Nanobody variants against a DUF952 domain-containing protein

The target is a DUF952 domain-containing protein from Tistrella: MSDITDRPAQAGEDKGWIFHFAEAARWAAANPGAYRGGRLCETDGFIHCSTAGQLAETARLHLKGRDDLLLLTIDVRRLGALLRWEPSRGGQLFPHIYGPLPSVAVVRTDPLPLGPDGLHIFPAHAGADGAGA

The starting nanobody, numbered sequentially along the chain, is: QVQLVESGGALVQPGGSLRLSCAASGFISDKDLIRWYRQAPGKEREWVATIIFSMDVTAYEDSVKGRFTISRDDARNTVYLQMNSLKPEDTAVYYCAKGDLSTYYTEDDLSWGQGTQVTVSS

A model of the two together, with the target as the first chain:
């Protein structure tokens, strides 16, 4: 008998948040509810997102040195059918948003600065669930 | 409570320049952003320009790029919109609006000024 709904959220660790690296100028230019991501997102037809555990590697591999980024924190419970989990880097499932980002789904927006080593410094809430520090 | 007051709107000939001011009565922090909007008679309000304070990032609507420049004076809690090479199509009431970068979700979450009239006519 196959498990058809085996998607456990670990109690107390999952706030239902996913994250998006936004170019600050594109975010600044978008009216609420009209943001569709950057050029890669336009090409692929969805907004590329990450879980908290995927953030550091995604930034290191694809965004190193960028000082023009915001981190959007997004509530998956406000996305409905727009949210899909699809295989990408390393066979891992990554969250993708098919459509313009609903403004009500944005929990907060934070500047994403570079540290002295050229790696991004993430806000505490992006690693708070289970990250410890 | 922060209140915003726009000023500098006037009647100007095509090709002229104006500088609009958006003065805040209270504290403006690095978490803030300021957006300029305009609304011509019988048209929807449209976005014109944005500045994000923490990153000093600016963005402009395509039709005003290269003609309009948004800037700030932190000591005066004021944001400016320098408008050059004005065209009759720029005739509108111009509004500034302030949002918090971390909690801005809709236009209703912005704090709006009352607007200043810009008229470009010969």
């Amino acid at each position: 008998m196959s498990d058809i709904t085996d998607r456990p959220a670990q109690a107390g660790e999952d706030k239902g948040w996913i994250f998006h690296f936004a170019e600050a100028a594109r975010w600044a230019a978008a009216n609420p509810g009209a943001y569709r991501g950057g050029r890669l997102c336009e090409t692929d037809g969805f907004i590329h997102c990450s879980t908290a555990g995927q953030l550091a590697e995604t930034a290191r591999l694809h965004l190193k040195g960028r000082d023009d980024l915001l981190l959007l924190t997004i509530d998956v419970r406000r996305l409905g059918a727009l949210l899909r989990w699809e295989p990408s880097r390393g066979g891992q499932l990554f969250p993708h948003i098919y459509g313009p980002l609903p403004s009500v789904a944005v929990v907060r927006t934070d500047p994403l600065p570079l540290g002295p080593d050229g790696l991004h410094i993430f806000p505490a809430h992006a690693g708070a669930d289970g990250a410890g520090a | 409570q922060v209140q915003l007051v726009e000023s500098g709107g006037a009647l100007v000939q095509p090709g002229g320049s104006l500088r609009l001011s958006c003065a805040a009565s209270g504290f403006i922090s690095d978490k803030d952003l300021i957006r300029w909007y305009r609304q011509a008679p019988g048209k929807e309000r449209e976005w014109v320009a944005t500045i994000i304070f923490s990153m000093d990032v600016t963005a402009y609507e395509d039709s005003v790029k290269g003609r309009f420049t948004i800037s700030r004076d932190d000591a005066r809690n004021t944001v400016y919109l320098q408008m050059n090479s004005l065209k009759p199509e720029d005739t509108a009431v111009y509004y500034c609006a302030k949002g918090d970068l971390s909690t801005y979700y809709t236009e209703d979450d912005l704090s709006w000024g009352q607007g200043t009239q810009v008229t470009v006519s010969s």

All structures and outcomes here come from computational prediction, and none is measured in an experiment.

What does Y104F do in the binder's CDR3, where the tyrosine rests against target P32?

Result: Predicted binding is reduced, and the starting design remains the parent. The phenylalanine leaves target P32 and only grazes W27 and V106. Since the two side chains differ by just a hydroxyl, that group may help position the ring.

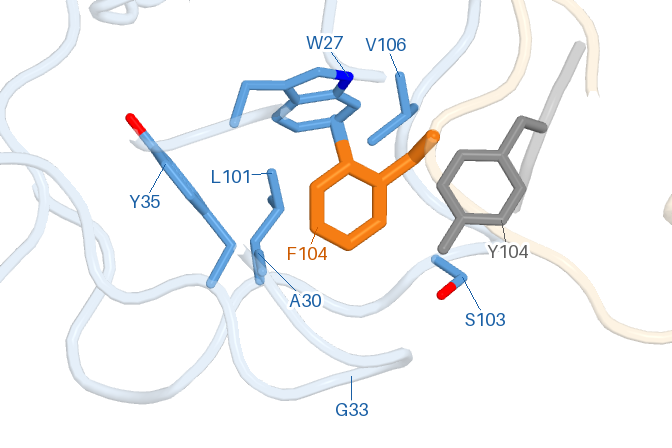
Y104F near target W27 and V106, with the old binder laid onto the new pose, the old side chain gray, the new one orange and target residues blue. In every panel, a dashed line is a polar contact in that particular model; only those that persist from model to model count as bonds in the text.

Binder R35 in CDR1 hydrogen-bonds to target N31 and the backbone of A28 and A30. How does R35L fare?

Result: It ranks far worse and is dropped. The binder can no longer be placed reliably on the target. Leucine lacks arginine's reach and side-chain hydrogen-bond donors, so the change probably removes a polar anchor.

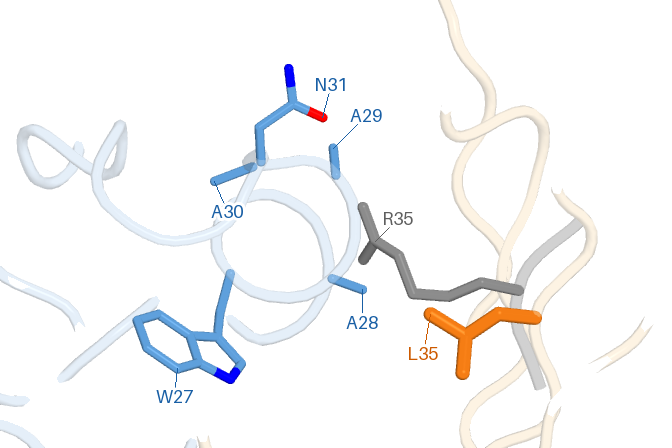
R35L with target A28, A30 and N31.

What follows from T106F, at a binder CDR3 threonine that lightly brushes target P32 and S103?

Result: The modelled interaction gets weaker, so threonine stays. The new ring packs against both target residues, and binder Y104 gains contact with target W27. These added contacts do not explain the loss.

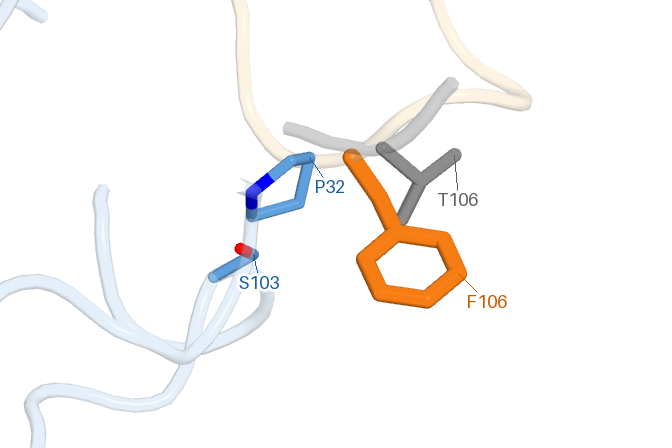
T106F beside target P32 and S103.

Binder S54 in CDR2 just reaches target P111. What is the effect of S54I?

Result: Predicted binding is essentially unchanged, and the parent is kept. Isoleucine makes fuller contact with target P111, but extra nonpolar packing here seems to bring little net benefit.

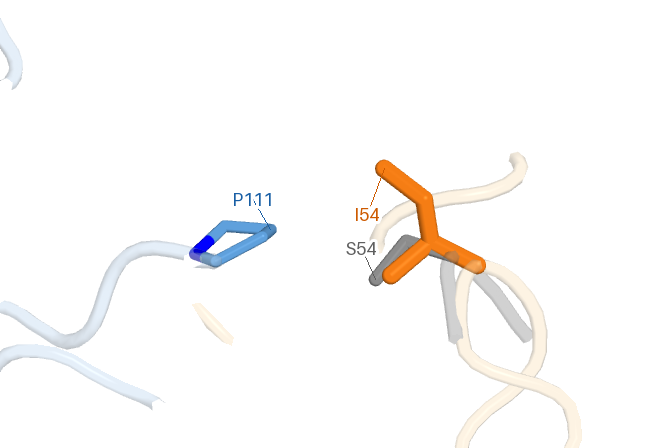
S54I next to target P111.

In the binder's CDR3, L101 lies against target L70 and P111, while S102 skims target V107, R108 and T109. How does L101I+S102F compare with the parent?

Result: The predicted loss is large, and neither change is kept. No dependable binding arrangement emerges. Branching close to the backbone at 101 or the ring at 102 could disturb the loop's fit, but their effects cannot be separated.

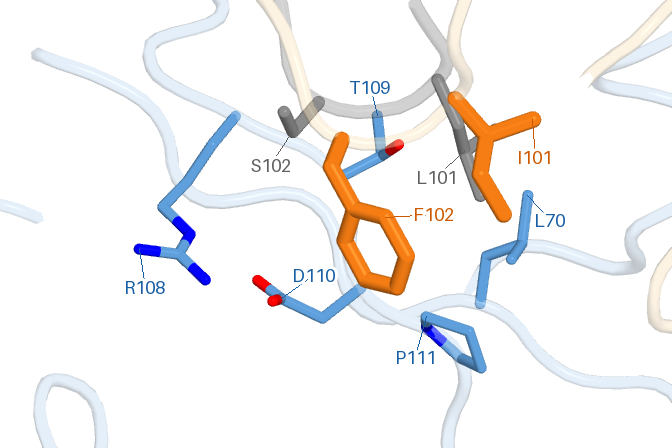
L101I+S102F with target L70, R108, T109 and P111.

What happens with I52F+L101G, given that binder I52 in CDR2 contacts target A28 and binder L101 contacts target L70 and P111?

Result: This variant ranks far worse and is set aside, its position on the target uncertain. Glycine removes the leucine's hydrophobic surface and phenylalanine may crowd target A28, so either or both could be responsible.

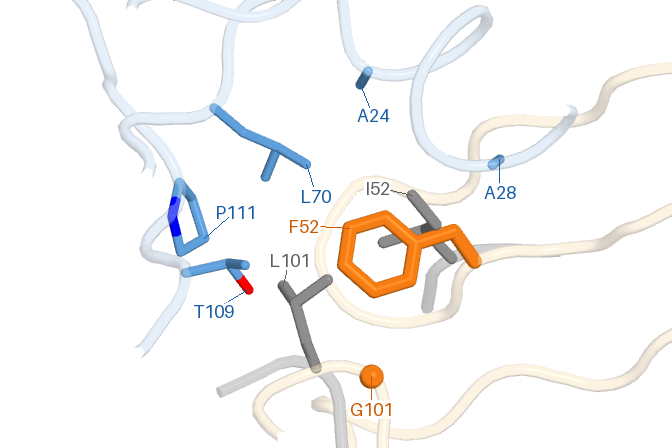
I52F+L101G with target A28, L70 and P111.

Binder I28 in CDR1 has no consistent contact with the target. What does I28L do?

Result: Predicted binding is improved, and this variant becomes the parent. Leucine makes no lasting target contact either, so the contacts offer no explanation. An indirect effect on the shape of CDR1 is possible.

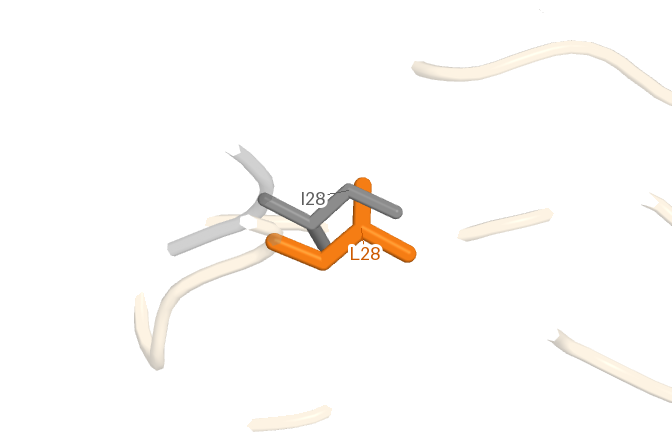
I28L, with no target residue close enough to be drawn.

How does T50I fare in CDR2, where the binder's threonine sits against target A28 and hydrogen-bonds to its backbone?

Result: The change is predicted to weaken binding greatly and is not kept. The complex has no well-defined arrangement. Isoleucine replaces the hydroxyl with a larger nonpolar group, which probably costs the hydrogen bond and strains a close fit.

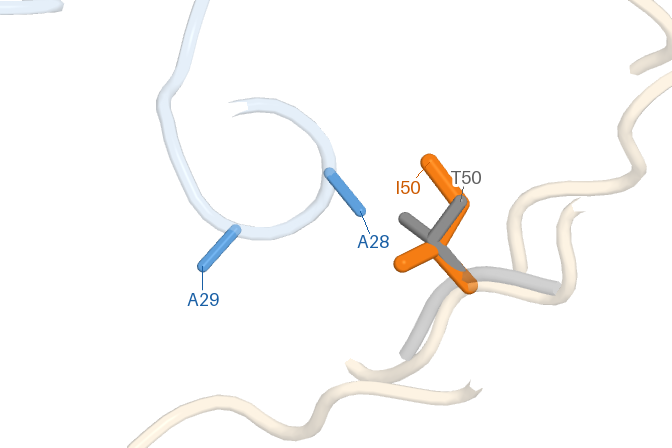
T50I laid onto the parent's pose, near target A28 and A29.

Binder S102 shares a backbone-to-backbone hydrogen bond with target T109. Binder Y105, also in CDR3, lies against target V106 and hydrogen-bonds to the backbone of V107. What comes of S102H+Y105S?

Result: A large predicted gain makes this the new parent. Histidine keeps the backbone pairing, bonds additionally to the backbone of target T109, and both hydrogen-bonds to and packs against target R108 and D110. Binder S105 only grazes target P32, S103 and V106, and binder Y104 loses its packing with P32. The polar ring's fit along this charged strand is a plausible source of the gain, though neither change is tested alone.

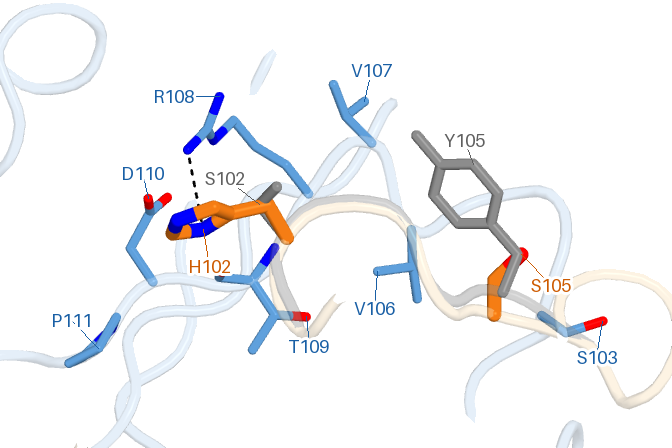
S102H+Y105S with target V106, V107, R108, T109 and D110.

Binder Y104 now makes only glancing contact with target W27, A30 and P32. What is the effect of Y104L?

Result: The modelled interaction gets much weaker, so tyrosine stays. Leucine finds no stable target contact. Binder H102 loses its packing against target R108, and binder L101 trades packing against target T109 for a hydrogen bond from its own backbone. Together with Y104F, this suggests that tyrosine helps hold CDR3 in shape.

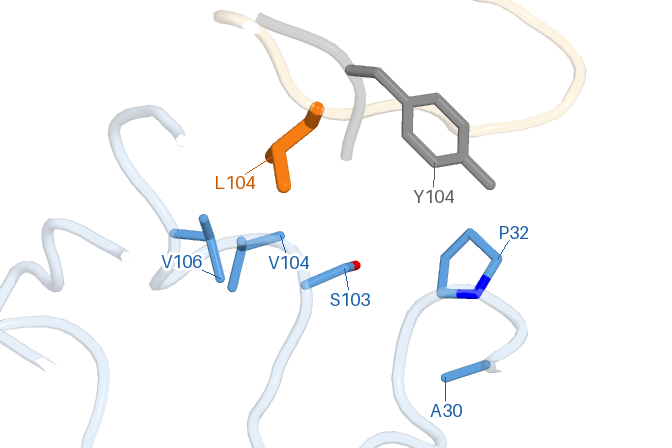
Y104L near target A30, P32 and V106.

How does R35T+L101Y rank, when binder R35 hydrogen-bonds to target N31 and the A28 backbone, and binder L101 nestles against target L70, T109 and P111?

Result: It ranks far worse, and the parent stands. The prediction settles on no reliable complex. Threonine is probably too short to replace arginine's bonds, and tyrosine may be too large for the leucine's site, but the loss cannot be assigned to either alone.

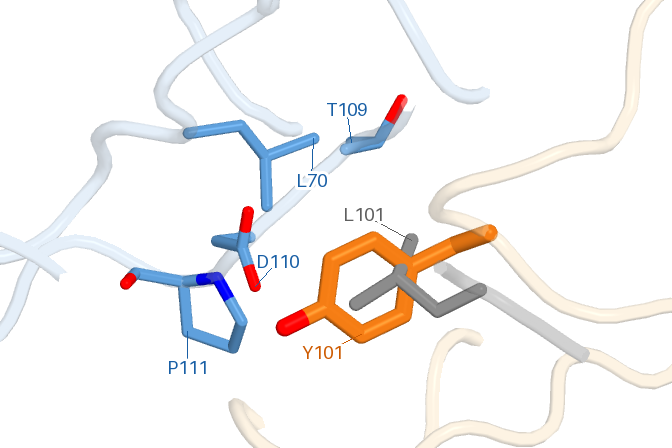
L101Y laid onto the parent's pose, with target L70, T109 and P111.

Binder S105 lightly touches target P32, S103 and V106. What does S105R do?

Result: It is predicted to strengthen binding and joins I28L and S102H in the parent. The arginine packs against target V106 and its backbone hydrogen-bonds to target S103, while binder T106 settles onto target P32. Arginine's long aliphatic stem may restore some of the packing that tyrosine provides and serine lacks.

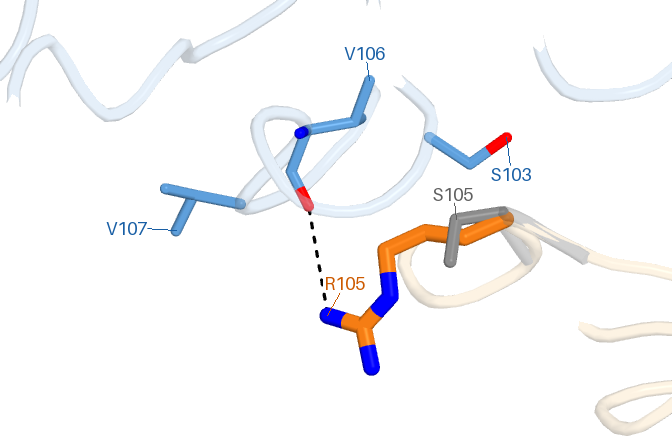
S105R with target S103, V106 and V107.

What follows from S54G+L101T, where binder S54 brushes target P111 and binder L101 rests on target L70, T109 and P111?

Result: Predicted binding is sharply reduced, and both changes are discarded. Glycine has no persistent contact, and threonine gives up the leucine's packing, leaving a hydrogen bond from its backbone to target T109. Binder R35 also loses its bond to target N31. Lost hydrophobic contact is a likely contributor, although glycine may also loosen CDR2.

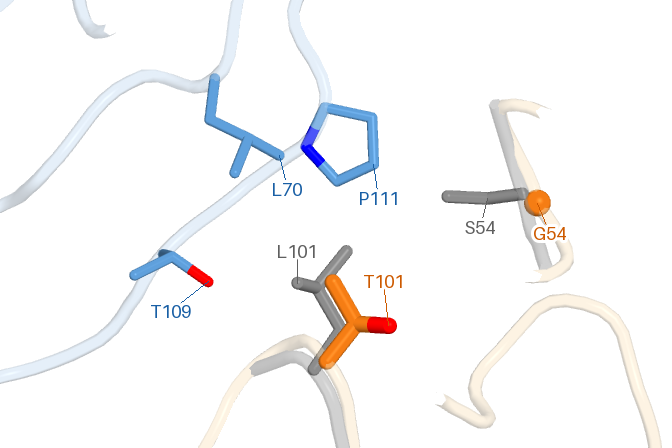
S54G+L101T with target L70, T109 and P111.

In CDR2, binder T50 contacts target A28 and hydrogen-bonds to its backbone, while binder M55 lies among target A24, D68, L69 and L70. How does T50N+M55Y fare?

Result: The pair brings a large predicted loss and is not carried forward. Asparagine still touches target A28 but lacks the hydrogen bond, and tyrosine lies against target P111 and P113 instead of the methionine's patch. Binder R105 also loses its bond to target S103. A misplaced polar group and a ring too rigid for that patch may both contribute.

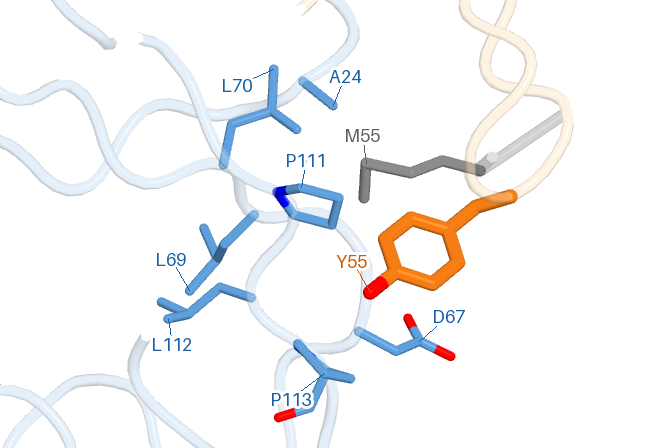
M55Y with target A24, L69, L70, P111 and P113.

What is the effect of R35G, with the parent's arginine hydrogen-bonded to target N31 and the backbone of A28 and A30?

Result: The modelled interaction becomes far weaker, and arginine is retained. Glycine makes no regular target contact. Binder T50 loses its hydrogen bond to target A28, binder I52 its packing there, and binder R105 its bond to target S103, although binder A59 gains contact with target A25. The spread of losses suggests that arginine helps seat the surrounding interface.

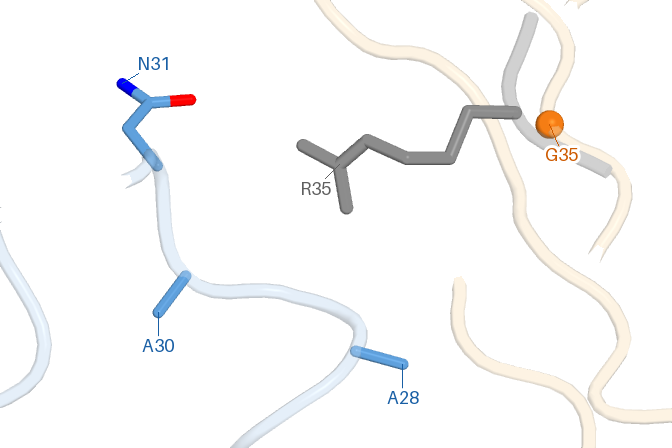
R35G with target A28, A30 and N31.

Binder R35 bonds to target A28, A30 and N31, and binder T106 leans on target P32. What happens with R35Y+T106V?

Result: The variant ranks far worse and is dropped. Tyrosine only skims target W27, and valine just reaches target P32 and S103. Binder L33 gains packing against target W27, and binder I52 against A24 and W27. Missing arginine bonds would fit the other results at position 35, though valine may share the blame.

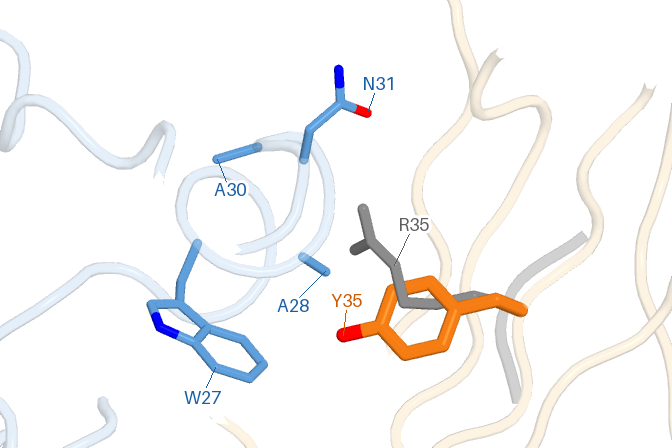
R35Y with target W27, A28, A30 and N31.

What does A59L do in CDR2, where the binder's alanine meets target A28 and A29?

Result: Predicted binding is greatly reduced, so alanine stays. The binder's placement becomes uncertain. Alanines facing one another allow a close approach to the target helix, and leucine probably does not fit in that space.

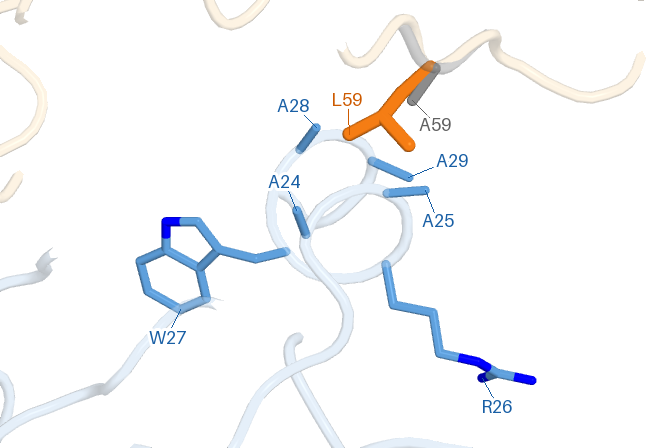
A59L laid onto the parent's pose, with target A25, A28 and A29.

Binder H102 packs against and hydrogen-bonds to target R108 and D110, and bonds to the target T109 backbone through both its side chain and its backbone. How does H102Y compare?

Result: Predicted binding is about the same, and the parent keeps histidine. Tyrosine preserves the backbone pairing with target T109 and lies against D110 and P111, without histidine's side-chain hydrogen bonds. Those bonds therefore seem replaceable by ring packing.

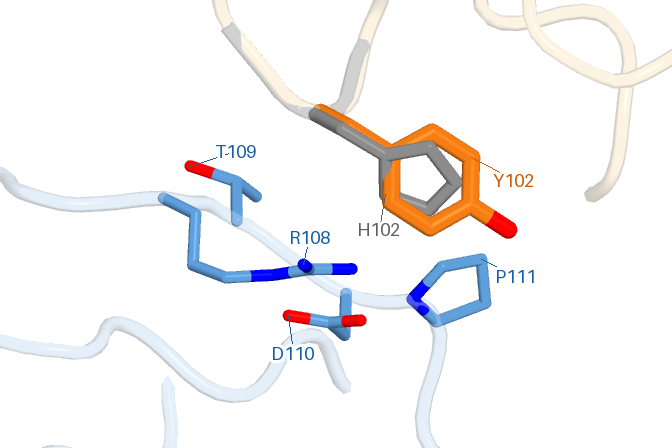
H102Y with target R108, T109, D110 and P111.

The best design overall carries I28L+S102H+Y105R, ranks far better than the start and has a confidently predicted interface: QVQLVESGGALVQPGGSLRLSCAASGFLSDKDLIRWYRQAPGKEREWVATIIFSMDVTAYEDSVKGRFTISRDDARNTVYLQMNSLKPEDTAVYYCAKGDLHTYRTEDDLSWGQGTQVTVSS

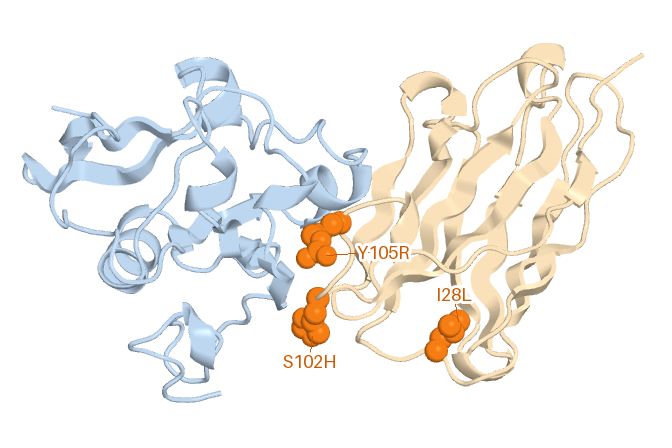
The final complex, with the target pale blue, the binder pale orange and the side chains that differ from the start as orange spheres.

Against this target, the predictions favor a binder that fits closely around the helix bearing A28 and A29 and pairs with the strand around T109. On the helix side, they favor arginine at binder position 35, long enough to hydrogen-bond to target A28, A30 and N31. Every variant lacking it ranks far worse. They also favor threonine's small, hydroxyl-bearing side chain at binder position 50 and alanine at 59. Binder W47, I52, M55 and V57 supply nonpolar packing, although W47 and V57 are never varied, and I52 and M55 change only alongside other positions.

In the binder's CDR3, the predictions favor leucine at 101 against target L70 and P111, though that evidence also comes from paired changes. They favor histidine or tyrosine at 102 with its backbone paired to target T109, tyrosine at 104, and arginine over serine at 105 against target V106. Away from direct contact, leucine ranks above isoleucine at binder position 28.

The predictions argue against removing the hydrogen-bonding groups at binder positions 35 and 50, adding bulk at 59 or 106, and replacing Y104 even where its contacts look slight. Extra hydrophobic contact alone, as at binder positions 54 and 106, is not enough for a predicted gain.